Reworking a minibinder for a glutaredoxin domain

The target was a glutaredoxin domain-containing protein, or possibly one domain of it. The site was a mostly helical surface, rich in lysine and arginine, with a few hydrophobic side chains among the charges.

Target sequence: MVEIYGFHEAVFKCVPCINAKRLAKMKGLEYQFNSVAVSMGPNGPVFDEGVIKELLERLGRESKDGLSMPQIFMDGEYVGGFDQFKEKVNGHYRR

Starting minibinder, 91 residues: MSAAAIRRIIRRDKRAYPIYRRMRPIVRRKVRETRRLVRRLRRAGGDKPALYRAEDLLTDLILLYLEVLDNISDIEKRVPAMKAALARVLA

Predicted structure:
Amino acid sequence: MVEIYGFHEAVFKCVPCINAKRLAKMKGLEYQFNSVAVSMGPNGPVFDEGVIKELLERLGRESKDGLSMPQIFMDGEYVGGFDQFKEKVNGHYRR
Amino acid sequence: MSAAAIRRIIRRDKRAYPIYRRMRPIVRRKVRETRRLVRRLRRAGGDKPALYRAEDLLTDLILLYLEVLDNISDIEKRVPAMKAALARVLA
Repeated sequence: MVEIYGFHEAVFKCVPCINAKRLAKMKGLEYQFNSVAVSMGPNGPVFDEGVIKELLERLGRESKDGLSMPQIFMDGEYVGGFDQFKEKVNGHYRR
Repeated sequence: MSAAAIRRIIRRDKRAYPIYRRMRPIVRRKVRETRRLVRRLRRAGGDKPALYRAEDLLTDLILLYLEVLDNISDIEKRVPAMKAALARVLA
């Protein structure tokens, strides 16, 4: 189970968020996408406070400042962003 | 949304569309070529660094191809919608 936190396309186009979903699908991995924002407002994204709070607790962070998207977990374990996810699912380290 | 904003979107899309249409077959060809390279390296079995580089490239190319397809599809939907919106604003 891959858990992806990022921006839904309806909020704005987050290419690495889209690519994370695509890569999971290409590898036959079940995934859940959790949008950290509900819409785009005049001062930037309108964040989903519940999703953000959940993410920050899982990362052990107090603030979303400087946090890039996406943030990805596999089977409950933190993987990192898109590049770390790609490296993990390609399996190069184990082989 | 103002008529000027709608016109900017239409102009941007009309400029980008032929670029994506030209990219589509080029990227598709690179995907096919890289897929063949990966198959050859897997069968040969002896050059793991080359195999890993080819697999990483193949992943990136497939993602790029899908992005190109999405942009083409998005423009094909958005331009008619924006033209209709412009007509409503100008009426």

Every structure and binding outcome here came from a model, and none was measured.

The starting binder met the target with its second helix. Binder I62 rested on target M26, L63 on target N19, R22 and F82, and L66 on target R22. Binder D60 and D70 formed salt bridges with target K86 and R22, respectively. At one end, binder Y52 and E55 reached the target's C-terminal residues, and at the other, binder N71 hydrogen bonded to target K13.

Each mutant was built on, and compared with, the best design up to that point, called the working design. All substitutions were in the binder's second helix.

Mutant 1. The prediction placed P49D about level with the working design. Neither proline nor aspartate held a steady contact with the target, which probably explains the indifference. A hydrogen bond from binder E55 to target H92 disappeared at no evident cost. The substitution was not kept.

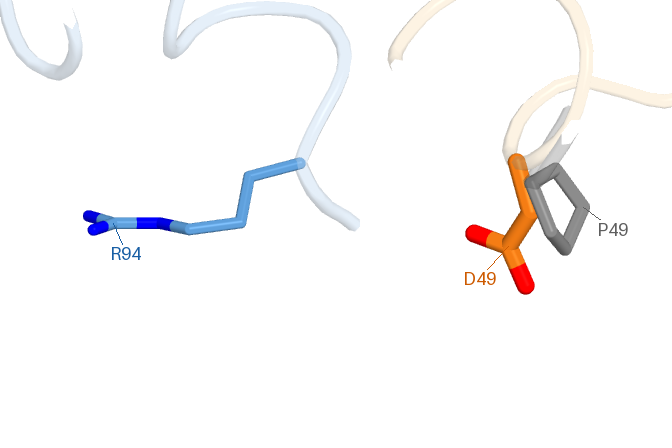
P49D and target R94, with the old side chain in gray, the new one in orange and the target residue in blue. Here and below, any dashes link polar atoms that lie close in one sampled model; a bond that most other predictions lack is treated as absent in the text.

Mutant 2. Under Y52Q and D60S, predicted affinity moved downward. Binder Y52 had lain against target H92 and R95, while D60 had paired with target K86. The mutant could not be placed reliably on the target and was dropped. Losing the aromatic ring, the negative charge or both may have been responsible.

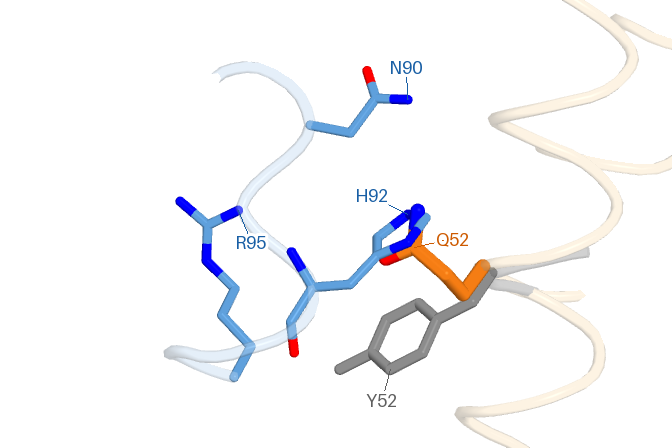
Y52Q with target N90, H92 and R95, the mutant laid onto the earlier design's pose.

Mutant 3. D60Q with N71Q gave a binder expected to be looser than the working design. Position 60 gave up its salt bridge to target K86 and only grazed target R22. Position 71 left target K13 to lean on and hydrogen bond with target Y31, and the binder sat in a different pose. Neutralizing position 60 may have released an anchor, although it was not changed alone. Neither substitution was kept.

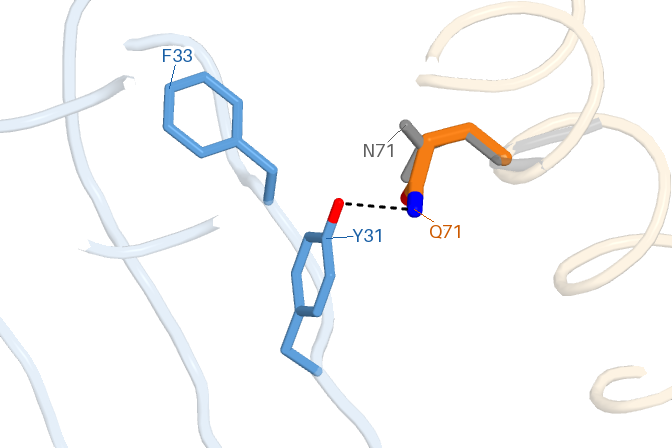
N71Q with target Y31 and F33, the old binder laid onto the new pose.

Mutant 4. Against the working design, Y52H with T59Q lost heavily on predicted affinity. The tyrosine had touched target H92 and R95, and the threonine had touched target K86. With a smaller ring at one position and a longer polar side chain at the other, no dependable complex emerged. The contacts did not reveal which change mattered, and the pair was discarded.

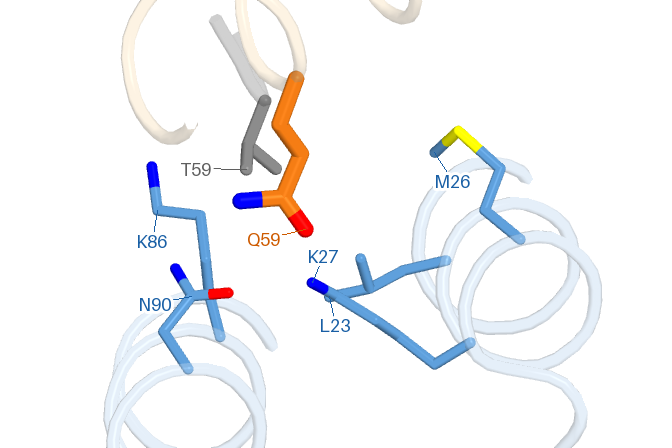
T59Q with target L23, M26, K27, K86 and N90.

Mutant 5. Modelling put Y52H with E67N roughly on par with the working design. Binder H52 still lay against target H92 but no longer against R95, and binder E55 lost its hydrogen bond to H92. Meanwhile, position 67 went from brushing target V15 and R22 to hydrogen bonding with target N19 and R22. A gain in one place may have offset a loss in the other. The starting sequence remained the working design.

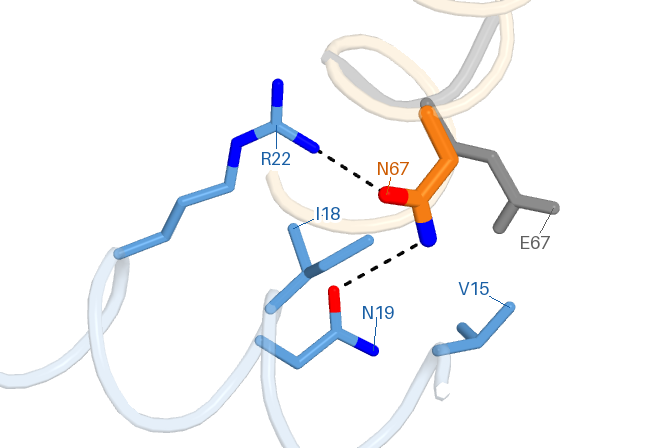
E67N with target V15, I18, N19 and R22.

Mutant 6. With T59H and L66D, computed affinity fell. Binder T59 had rested on target K86, while L66 had lain along target R22, with a backbone hydrogen bond as well. The mutant had no trustworthy placement and was set aside. Aspartate might seem a natural partner for arginine, but it cannot cover the hydrocarbon part of that side chain as leucine can. That, or the bulkier histidine, could account for the drop.

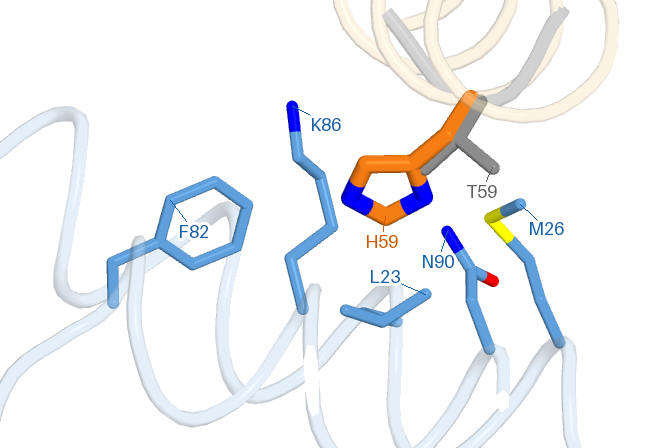
T59H with target L23, M26, F82, K86 and N90, the mutant laid onto the earlier design's pose.

Mutant 7. Y52N and L63F produced a binder predicted to be far looser than the working design. Binder L63 had nestled among target N19, R22 and F82, where a rigid phenyl ring may not have fitted. Y52N also removed the ring that had met target H92 and R95. The model found no convincing arrangement, and both substitutions were left behind.

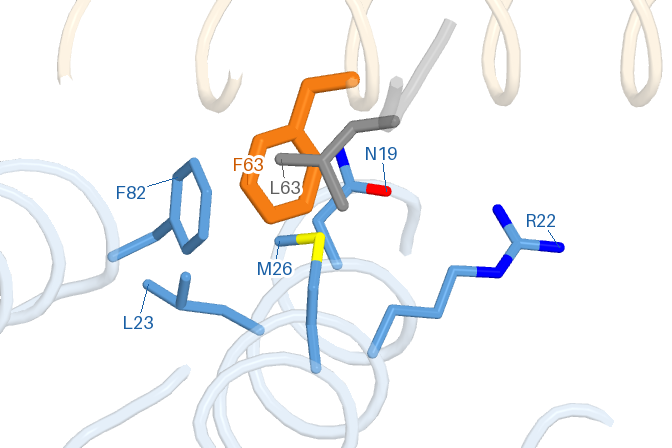
L63F with target N19, R22, L23, M26 and F82.

Mutant 8. Compared with the working design, Y52E with E55H lost by a wide margin on modelled affinity. Both original residues had engaged target H92, the tyrosine by packing and the glutamate through a hydrogen bond. Replacing them together plausibly loosened that end of the helix, though the complex was too uncertain to show new contacts. The mutant was rejected.

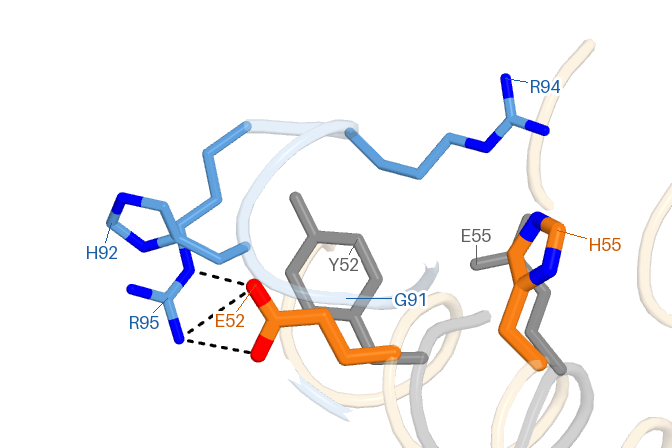
Y52E and E55H with target G91, H92, R94 and R95.

Mutant 9. The calculation placed L63Y with E67Q far below the working design. Binder E67 had only skimmed target V15 and R22, whereas L63 had sat in the middle of the interface. No reliable pose was found, and the pair was not kept. This second setback with an aromatic residue at 63 suggested limited room there, although each came with another substitution.

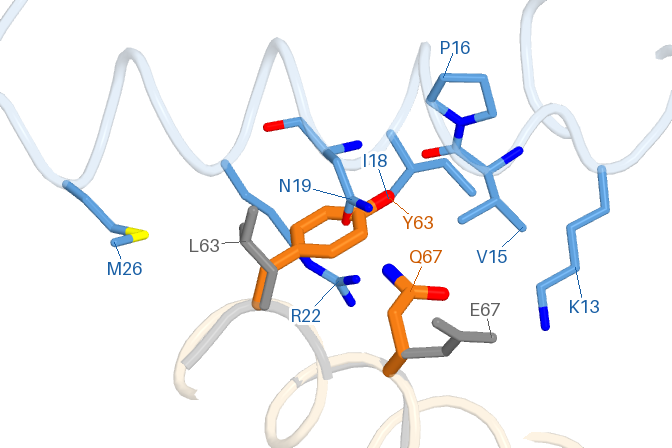
L63Y and E67Q with target K13, V15, P16, I18, N19, R22 and M26, the mutant laid onto the earlier design's pose.

Mutant 10. Under L63A and L66F, predicted affinity dropped steeply. Both leucines had pressed against target R22, with L63 also reaching target N19 and F82. Alanine may have left a hollow, and phenylalanine may have crowded the arginine. With no credible complex to inspect, the effects could not be separated. The working design stayed unchanged.

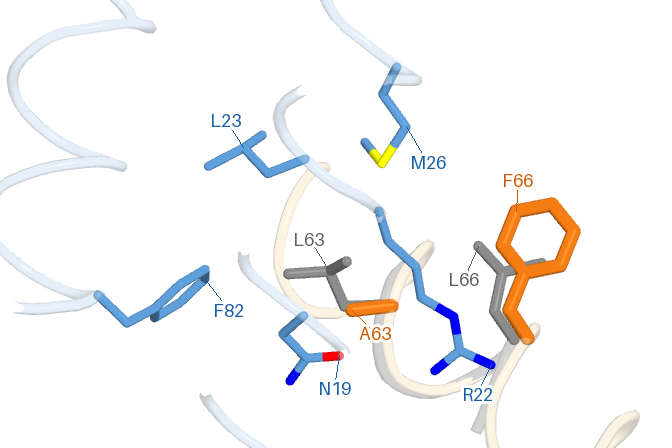
L63A and L66F with target N19, R22, L23, M26 and F82, the mutant laid onto the earlier design's pose.

Mutant 11. D60E with N71E gave a binder expected to be tighter than the working design. Binder E60 preserved the salt bridge to target K86 and, being one methylene longer, also lay against it. E71 turned a hydrogen bond with target K13 into a salt bridge. Nearby contacts shifted too: binder Y52 traded target H92 for R94, D56 gained a salt bridge to R94, T59 moved from target K86 to M26, and E55 lost its bond to H92. Long acidic side chains seemed to suit these lysines, though neither substitution could be credited alone. This became the working design.

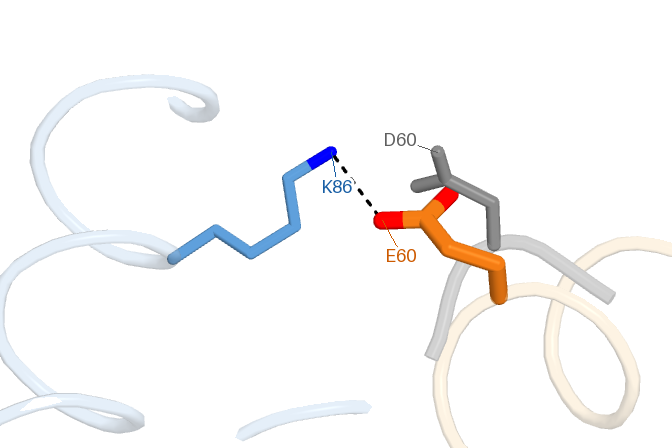
D60E with target K86.

Mutant 12. Against the new working design, D56H with I62E lost badly on computed affinity. D56H removed the acid paired with target R94, and I62E put a charge where isoleucine had touched the hydrophobic target M26. Burying a carboxylate without a partner is usually costly, so either change could have hurt. The model could not settle on a pose, and the mutant was dropped.

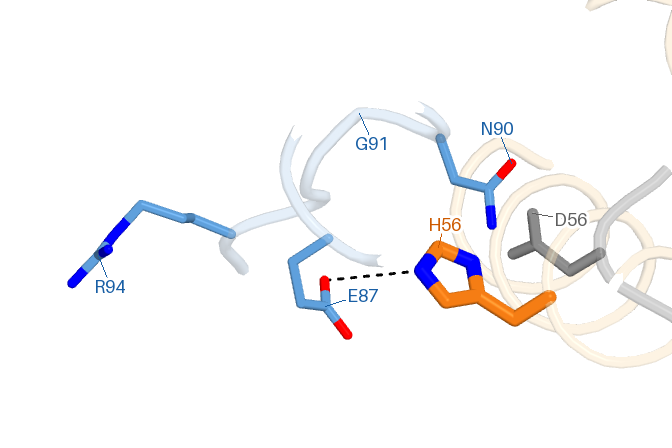
D56H with target E87, N90, G91 and R94.

Mutant 13. The prediction put E60V with E67D far beneath the working design. Valine could not reproduce the salt bridge from binder E60 to target K86, and its branched side chain is less comfortable in a helix. Aspartate retained the charge at 67 but shortened a side chain that had been resting on target V15. These remained possible causes only, since the mutant's placement was uncertain. Neither change was carried forward.

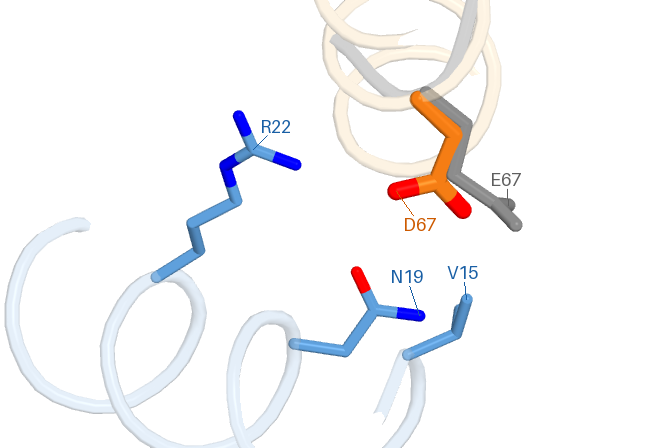
E67D with target V15, N19 and R22, the mutant laid onto the earlier design's pose.

Mutant 14. With E67N alone, predicted affinity rose sharply. Binder position 67 exchanged its contact with target V15 for a hydrogen bond to target N19. A compact, neutral amide probably suited this spot better than a carboxylate beside a valine. The same substitution had been part of a tie in mutant 5, where Y52H may have masked its benefit, or where it may have needed the later glutamates at 60 and 71. E67N joined the working design.

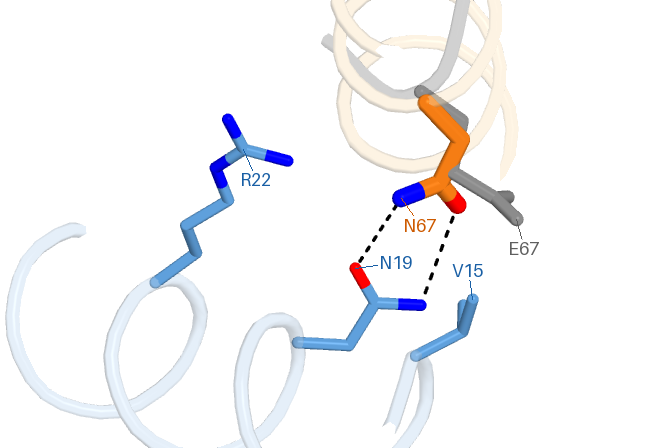
E67N with target V15, N19 and R22.

Mutant 15. T59Q and Y65F yielded a binder modelled as tighter than the working design. Threonine had touched only target M26, whereas glutamine lay against target L23 and M26 and hydrogen bonded to target K27 and N90. Its stem thus met hydrophobic residues while its amide found polar ones. Binder position 65 had no lasting target contact before or after. The contacts pointed to T59Q, but Y65F could have contributed indirectly. T59Q had also appeared in the heavy loss of mutant 4, so its companion substitution or the surrounding sequence apparently mattered. Both changes were kept.

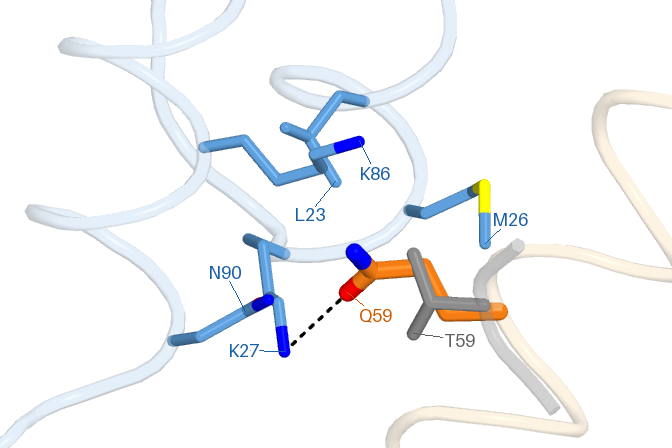
T59Q with target L23, M26, K27, K86 and N90.

Mutant 16. Set against the working design, D56Y with D74Y lost a great deal of predicted affinity. The aspartates had formed salt bridges at opposite ends of the interface, with target R94 and K13. In the mutant the binder adopted a different pose: Y56 had no steady partner, while Y74 lay against target K25 and Y31 and hydrogen bonded to target E30. These contacts apparently did not make up for the lost charge pairs, and the mutant was discarded.

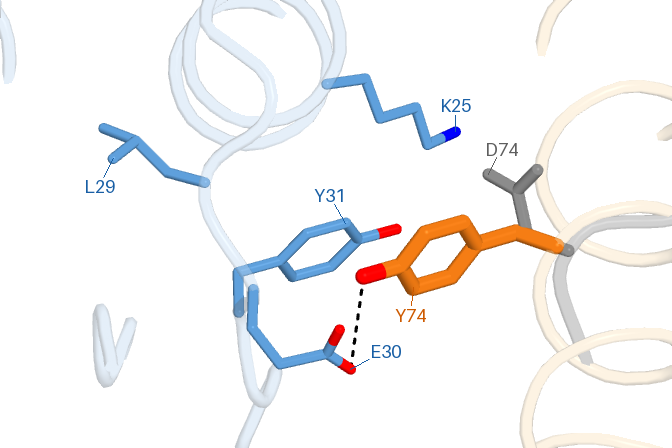
D74Y with target K25, L29, E30 and Y31, the old binder laid onto the new pose.

Mutant 17. Modelling placed D70R far below the working design. Binder D70 had formed a salt bridge with target R22, and after the reversal no believable complex remained. Swapping attraction for repulsion, with a much larger side chain, was the likely cause. The aspartate stayed.

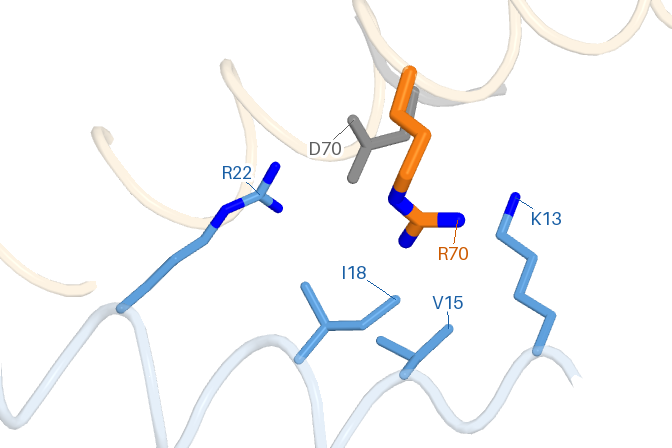
D70R with target K13, V15, I18 and R22, the mutant laid onto the earlier design's pose.

The best design overall was mutant 15, carrying T59Q, D60E, Y65F, E67N and N71E. It was predicted to bind far better than the starting design, and its interface was modelled with confidence.

Final sequence: MSAAAIRRIIRRDKRAYPIYRRMRPIVRRKVRETRRLVRRLRRAGGDKPALYRAEDLLQELILLFLNVLDEISDIEKRVPAMKAALARVLA

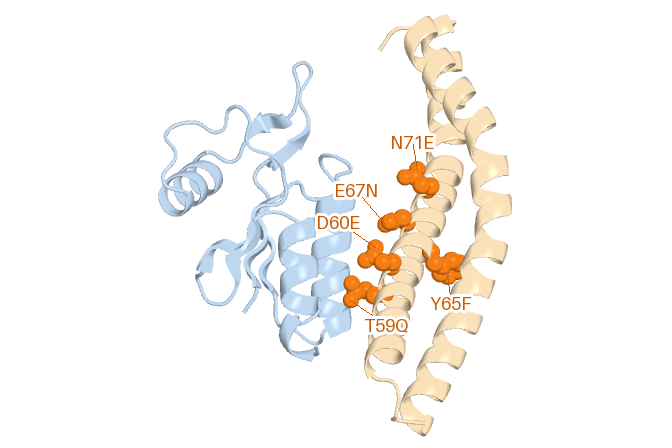
The whole final complex, with the target in pale blue, the binder in pale orange and the side chains that differ from the start as orange spheres.

For this target, the predictions favored a helix with acidic side chains matched to the positive charges along the site. Binder E55 and D56 paired with target R94, E60 with target K86, D70 with target R22, and E71 and D74 with target K13. In the middle, they favored keeping medium-sized aliphatic residues: binder I62 on target M26, L63 among target N19, R22 and M26, and L66 along R22. Binder Y52 stayed aromatic and lay against target R94. Neutral amides suited the spots where polar and hydrophobic groups mixed, most clearly binder N67 facing target N19, and probably binder Q59 reaching across target L23 and M26 to K27 and N90.

The predictions argued most directly against reversing the charge at binder position 70. They also disfavored mutants that removed the acids at 56, 60 or 74, put charges at 62 or 66, or made the leucines at 63 and 66 aromatic or shrank L63 to alanine. Those warnings came from paired substitutions, so they were less certain for any single position.